Researcher: The target is a DUF6894 domain-containing protein from Aureimonas sp. Leaf454, possibly just one domain of it: MPRYFFHVVSTTGTVHDPEGSELADLDAALDEAIENARDAMSRSISRGHDVSRRDAIRICDEGGLVLRVVPYTDAILSDGD

The starting binder is a nanobody: QVKLQQSGGGLVQPGGSLRLSCAASESISSAFSMGWYRQAPGNQRELVATIYISGSTYYADSVKGRFTISRDNAKNTVYLQMNNLEPGDTAVYYCNLIIHRRGRRSPSYWGQGTQVTVSS

Backbone model:
């Protein structure tokens, strides 16, 4: 299975994913990134902090090529989950 | 099955402009994102620009300030305005659509590709 890296980019820098994850395809990597962003925002709210509206997850391959980007604000669905 | 029909492209001199279009066979108003990728011969397909359902945009560093992505939900079309083109922008450009589904994978769809050539 391909290995995808999920780097968190913020206004203060990038938190690199050193290990990556083996996932079936890029669509699976997108779903993982959305869940990661939701989890991070949920933890911030639980600690009494606002969400990081300018953070994003960059999904990269092993060579560092940016395959997709998921802004934290776009990981939140408003269509009546 | 969503189908994406691309148009635009062609041969242009350095410094010139082109506008790419990508029309979807279904409504794009609820699409998670639509975007553009490009692939030069011998290279991997790289992300160029994305517009999200929120209206947020992403641009690769190599095209920031020169390219603008936009969408027209009434026409189910996304556009890439490319200004101040450089030889390094020569590639086949592919439109990509991502549909988000609750409790399901978010399927992606690809256009057929449009050649852009920047040469004197």
């Amino acid at each position: 299975m391909p290995r995808y890296f999920f780097h968190v980019v913020s206004t203060t820098g990038t938190v690199h994913d050193p290990e990556g994850s083996e996932l079936a395809d890029l669509d699976a990597a997108l779903d993982e990134a959305i869940e990661n962003a939701r989890d991070a925002m949920s933890r911030s709210i639980s600690r009494g902090h606002d969400v990081s509206r300018r953070d994003a997850i960059r999904i990269c391959d092993e060579g560092g090529l940016v395959l997709r980007v998921v802004p934290y604000t776009d990981a939140i669905l408003s269509d009546g989950d | 099955q969503v189908k994406l029909q691309q148009s635009g492209g062609g041969l242009v001199q350095p410094g010139g402009s082109l506008r790419l279009s990508c029309a979807a066979s279904e409504s794009i108003s609820s699409a998670f994102s639509m975007g553009w990728y490009r692939q030069a011969p011998g290279n991997q397909r790289e992300l160029v620009a994305t517009i999200y359902i929120s209206g947020s945009t992403y641009y690769a560093d190599s095209v920031k300030g020169r390219f603008t992505i936009s969408r027209d939900n009434a026409k189910n079309t996304v556009y890439l305005q490319m200004n101040n083109l450089e030889p390094g922008d020569t590639a086949v450009y592919y439109c990509n659509l991502i549909i988000h589904r609750r409790g399901r994978r978010s399927p992606s769809y690809w256009g057929q590709g449009t050649q852009v050539t920047v040469s004197s």

How does it sit, numbering each chain sequentially rather than by an antibody scheme?

Modeller: These structures and binding effects, however plausible, are computed rather than measured. Binder Tyr37, Gln44, Leu47, Tyr52 and Tyr58 lie along the target's Leu65 to Pro71 stretch, which is mostly strand. Binder Phe32 and CDR3 meet the helix bearing target Asp27, Leu30, Asp31 and Ile34, while binder Ser54 hydrogen-bonds to target Asp74.

Researcher: What does the substitution Tyr58Pro in CDR2 do?

Modeller: It is predicted to be strongly deleterious. The tyrosine rests on target Val69, whereas the mutant has no reliable pose. Proline removes the ring and constrains the backbone, and either could matter.

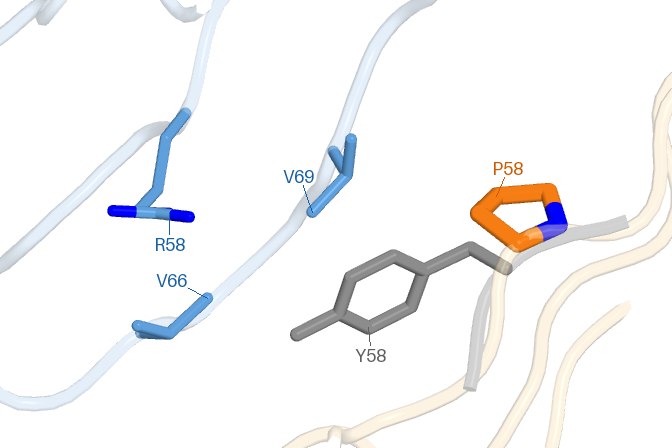
Tyr58Pro beside target Arg58, Val66 and Val69, with the old side chain gray, the new one orange and target residues blue. Dashes in these pictures mark polar contacts in a single prediction; the description keeps to bonds found in a majority of the models.

Researcher: And Asn96Lys, at the base of CDR3?

Modeller: This mutant is predicted to bind far worse. The asparagine only grazes target Arg68, and with lysine the binder cannot be placed confidently. A long, positive side chain may be unwelcome beside that arginine.

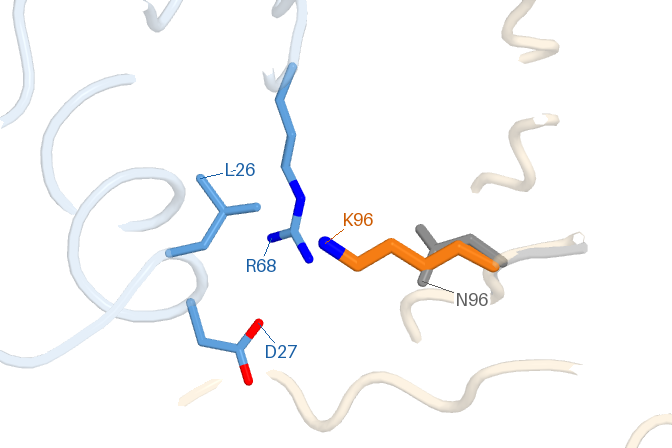
Asn96Lys laid onto the earlier design's pose, near target Leu26, Asp27 and Arg68.

Researcher: How about Tyr52Trp in CDR2?

Modeller: It is predicted to impair binding severely. The tyrosine hydrogen-bonds to the backbone of target Val69 and packs against Val69, Pro71 and Asp74. Tryptophan yields no dependable pose, perhaps because its double ring is too bulky here.

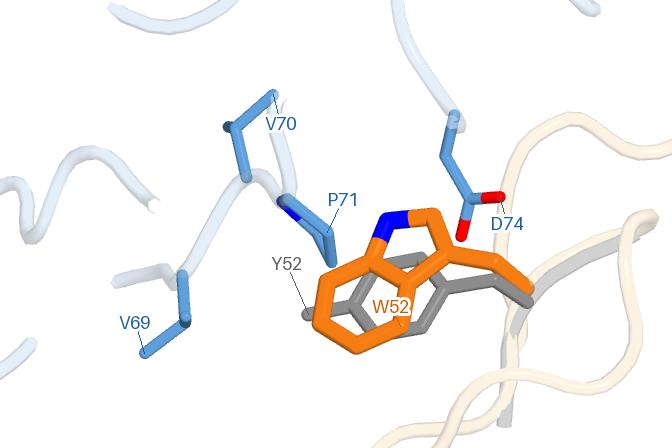
Tyr52Trp with target Val69, Val70, Pro71 and Asp74.

Researcher: What about Phe32Val in CDR1?

Modeller: By the model, it is less likely to bind. The phenylalanine spans target Leu30, Ile34 and Asp74, and the mutant's placement is uncertain. Valine is also hydrophobic, but probably too short to bridge them.

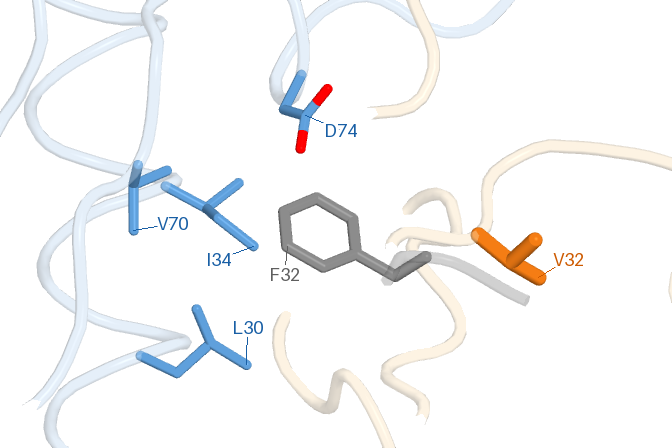
Phe32Val with target Leu30, Ile34, Val70 and Asp74.

Researcher: How does Ser108Tyr in CDR3 fare?

Modeller: It is predicted to bind much worse. The serine hydrogen-bonds to both target Asp27 and Arg68. Tyrosine carries its hydroxyl much farther out on a large ring, which may explain why no convincing pose emerges.

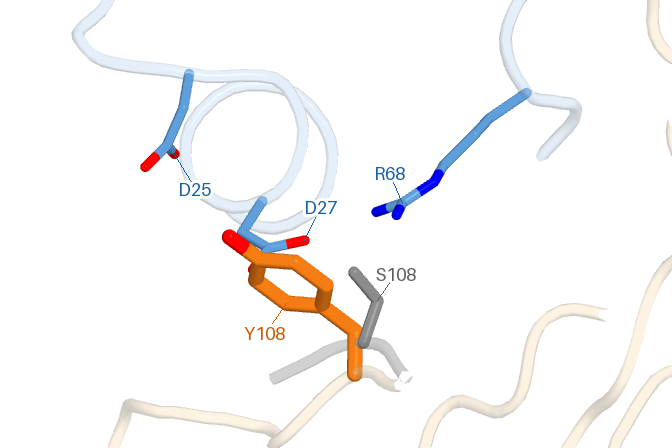
Ser108Tyr laid onto the earlier design's pose, near target Asp25, Asp27 and Arg68.

Researcher: What if the substitution at binder position 58 is Tyr58Val?

Modeller: That is predicted to be highly deleterious, again without a trustworthy pose. Valine lacks proline's backbone constraint, so the shared cause is probably losing the ring that covers target Val69.

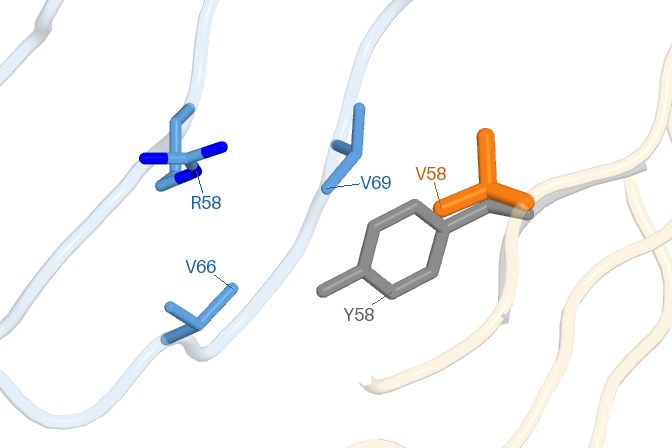
Tyr58Val with target Arg58, Val66 and Val69.

Researcher: And Ser108Arg?

Modeller: It is predicted to impair binding, though less than tyrosine. The serine's bonds to target Asp27 and Arg68 give way to an uncertain pose. Arginine could in principle pair with the aspartate, but both replacements suggest limited room.

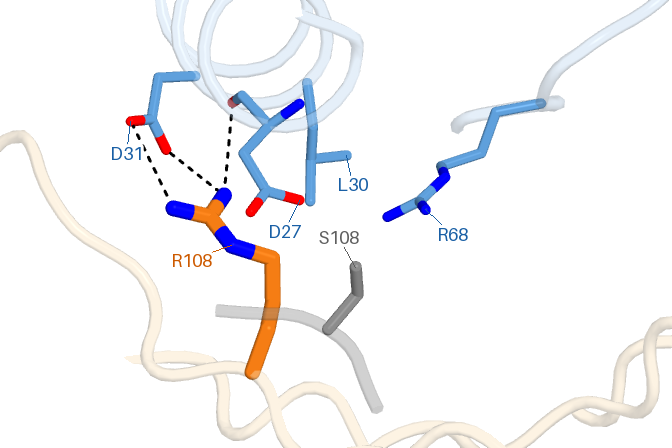
Ser108Arg with target Asp27, Leu30, Asp31 and Arg68.

Researcher: What happens with Ser106Lys, also in CDR3?

Modeller: The predicted effect is neutral. The serine's hydrogen bond to target Asp31 becomes a salt bridge, and the lysine packs on target Ile34. Binder Glu46, Leu47 and His100 gain packing too, so added contacts need not mean an advantage. The running best stays the starting design.

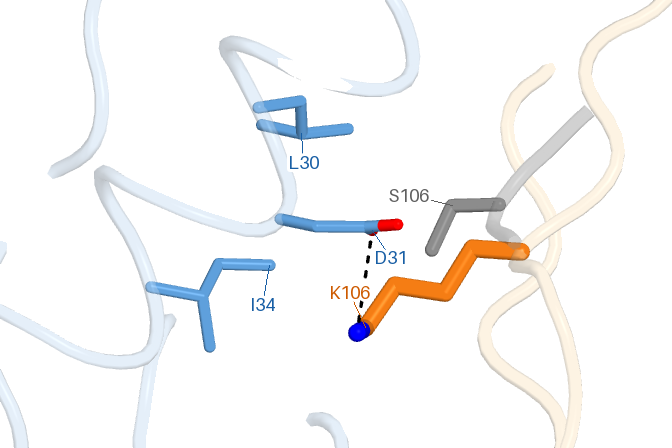
Ser106Lys with target Leu30, Asp31 and Ile34.

Researcher: What does Asn96Ala do?

Modeller: This mutant is far less likely to bind, by the model, and has no reliable pose. The asparagine's glancing contact with target Arg68 doesn't explain that. Since small, uncharged alanine fares badly like lysine, the asparagine may instead support CDR3's shape.

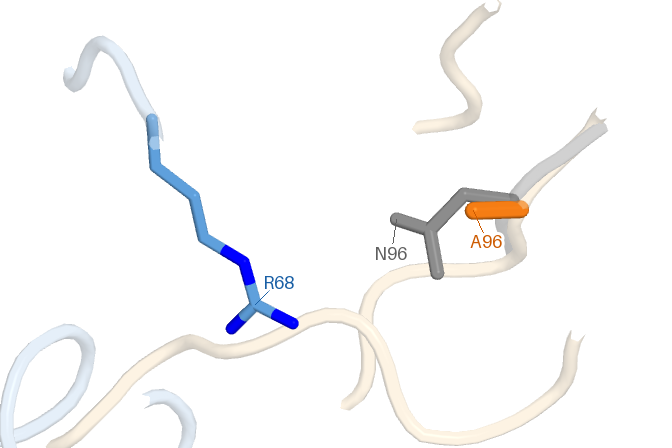
Asn96Ala laid onto the earlier design's pose, near target Arg68.

Researcher: How about Ile53Arg in CDR2?

Modeller: It is predicted to improve binding. The isoleucine hardly reaches target Asp74, whereas arginine hydrogen-bonds to the backbone of target Leu77 and forms a salt bridge with Asp79. Binder Ser56 also gains a hydrogen bond to target Asp74. A long, positive side chain seems to suit this acidic tail, and the mutant becomes the running best.

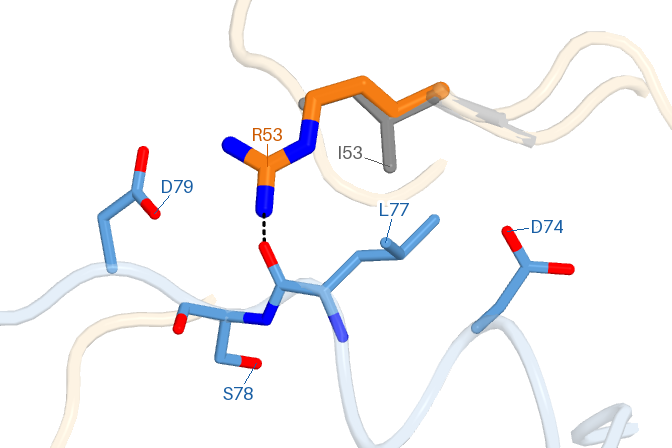
Ile53Arg with target Asp74, Leu77, Ser78 and Asp79.

Researcher: On top of that, what about Ser54Asn?

Modeller: It is predicted to bind about equally well. Serine bonds to target Asp74 through backbone and side chain, while asparagine bonds to target Thr73 and packs on Leu77. The pose shifts, with binder Arg53 picking up target Asp74 and binder Phe32 losing target Ile34 and Asp74. Gains and losses appear to cancel, and serine stays.

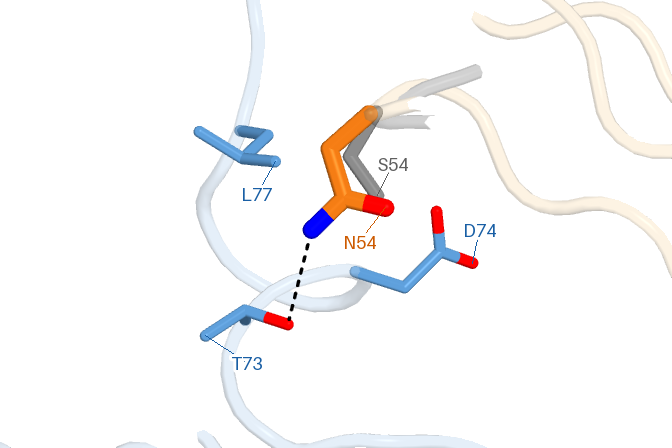
Ser54Asn with target Thr73, Asp74 and Leu77.

Researcher: And Ile98Leu in CDR3?

Modeller: The substitution is predicted to be deleterious. Both side chains pack on target Leu30 and Arg68, so those contacts don't explain it. Binder Arg102 does come close to the like-charged target Arg38, hinting that the altered branching repositions the loop.

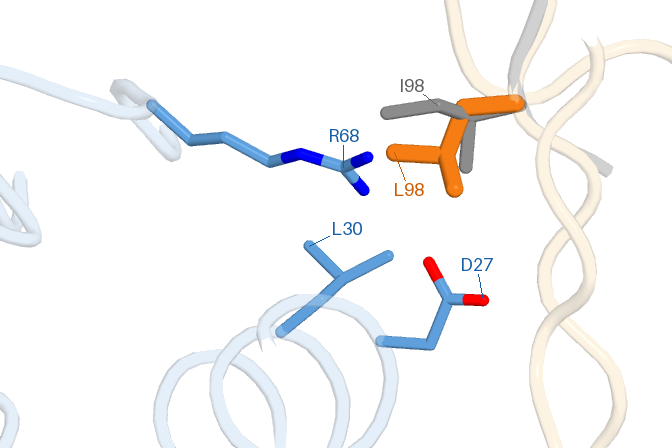
Ile98Leu with target Asp27, Leu30 and Arg68.

Researcher: What does Phe32Thr do?

Modeller: It is predicted to bind far worse than the running best. The ring's packing around target Leu30 and Ile34 gives way to an unreliable pose. Threonine is short like valine and also polar, so this site appears to need hydrophobic bulk.

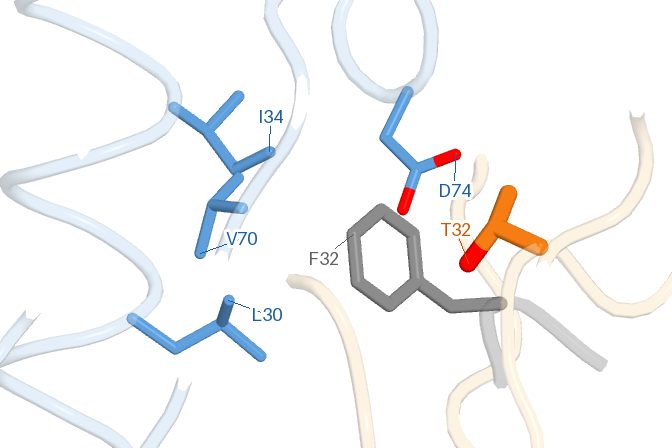
Phe32Thr with target Leu30, Ile34, Val70 and Asp74.

Researcher: How does Tyr52Phe fare?

Modeller: It is predicted to be beneficial. Losing the hydroxyl removes the bond to target Val69's backbone, but the ring still packs on Val69, Pro71 and Asp74. Binder Phe32 gains target Val70, while binder Arg53 loses its salt bridge to target Asp79. Taken with tryptophan, this suggests that a compact ring's fit matters more than the hydrogen bond. This is now the running best.

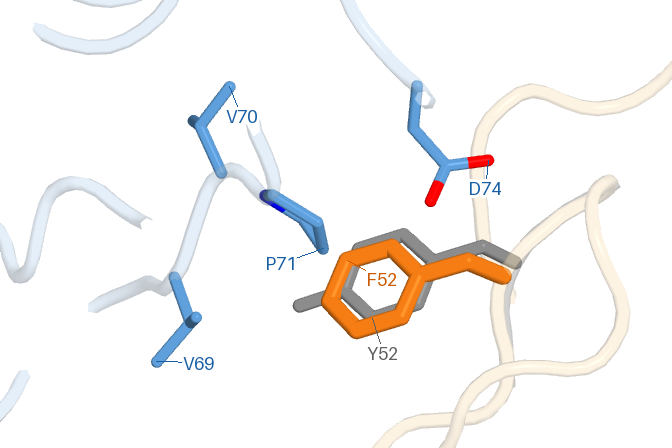
Tyr52Phe with target Val69, Val70, Pro71 and Asp74.

Researcher: What about Arg101Lys in CDR3?

Modeller: Predicted binding is essentially unchanged. Neither residue touches the target steadily, and the charge is conserved. Binder Ser106 gains packing on target Leu30 to no evident benefit, so arginine stays.

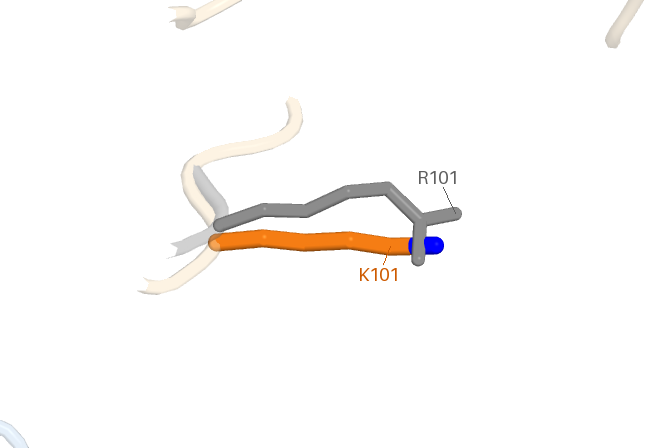
Arg101Lys, with no target residue close enough to be drawn.

Researcher: And Pro107Arg in the same loop?

Modeller: By the model, this mutant is more likely to bind. Both residues merely brush target Asp27, so direct contact doesn't account for it. Binder His100 switches its hydrogen bond from target Arg38 to Asp31. Removing proline may let the loop resettle, or the charge may suit the acidic surroundings. It becomes the running best.

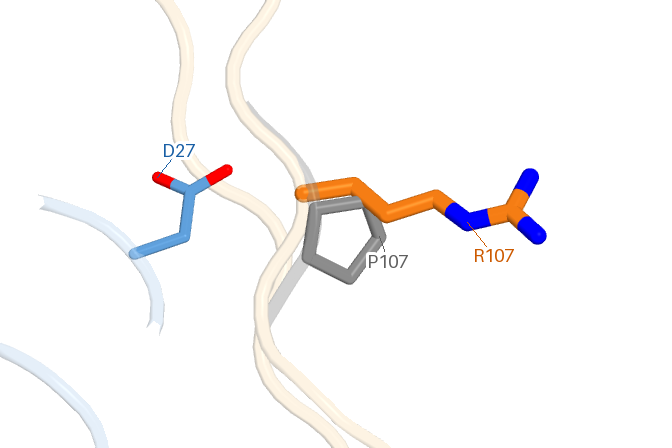
Pro107Arg near target Asp27.

Researcher: What happens with Arg102Tyr, also in CDR3?

Modeller: It is predicted to be neutral. The arginine forms a salt bridge with target Asp81 but sits near the positive target Arg38, which tyrosine only skims. Losing an attraction and a repulsion together may even out, and the substitution is not kept.

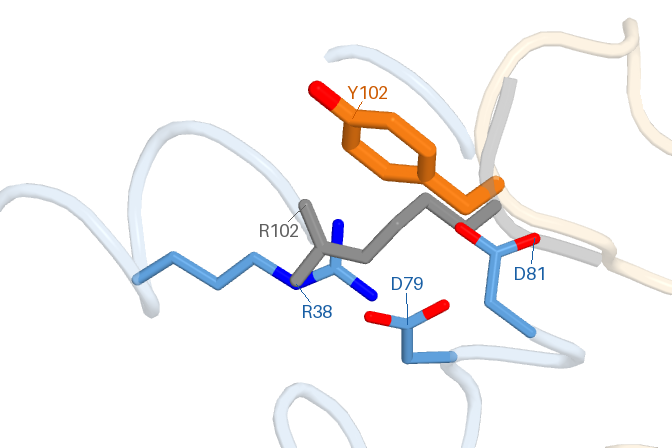
Arg102Tyr with target Arg38, Asp79 and Asp81.

Researcher: Which design is best overall?

Modeller: The one carrying Tyr52Phe, Ile53Arg and Pro107Arg, which has a confident modelled interface and is predicted to bind far better than the start: QVKLQQSGGGLVQPGGSLRLSCAASESISSAFSMGWYRQAPGNQRELVATIFRSGSTYYADSVKGRFTISRDNAKNTVYLQMNNLEPGDTAVYYCNLIIHRRGRRSRSYWGQGTQVTVSS

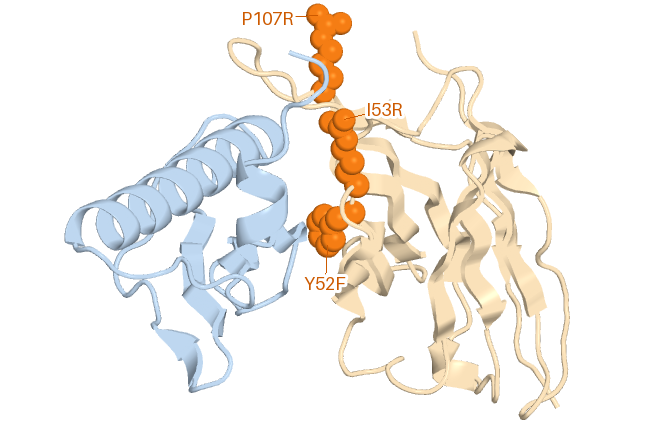
The final complex, with the target pale blue, the binder pale orange and side chains that differ from the start as orange spheres.

Researcher: So what does this target want from a binder?

Modeller: The predictions favor three aromatic rings: binder Phe32 against target Leu30, Ile34 and Val70, Phe52 against target Val69 and Pro71, and Tyr58 over target Val69. In CDR3 they favor Ile98 on target Leu30 and Arg68, a small Ser108 bonding to target Asp27 and Arg68, and Asn96 despite its minimal contact.

Arginine is favored at binder positions 53 and 107, near acidic parts of the target, although neither holds a steady salt bridge in the final model. Binder positions 54, 101, 102 and 106 each tolerate the one alternative tried. The predictions argue against shrinking residues 32 or 58, enlarging 52 or 108, replacing Asn96 with lysine or alanine, and even exchanging Ile98 for leucine.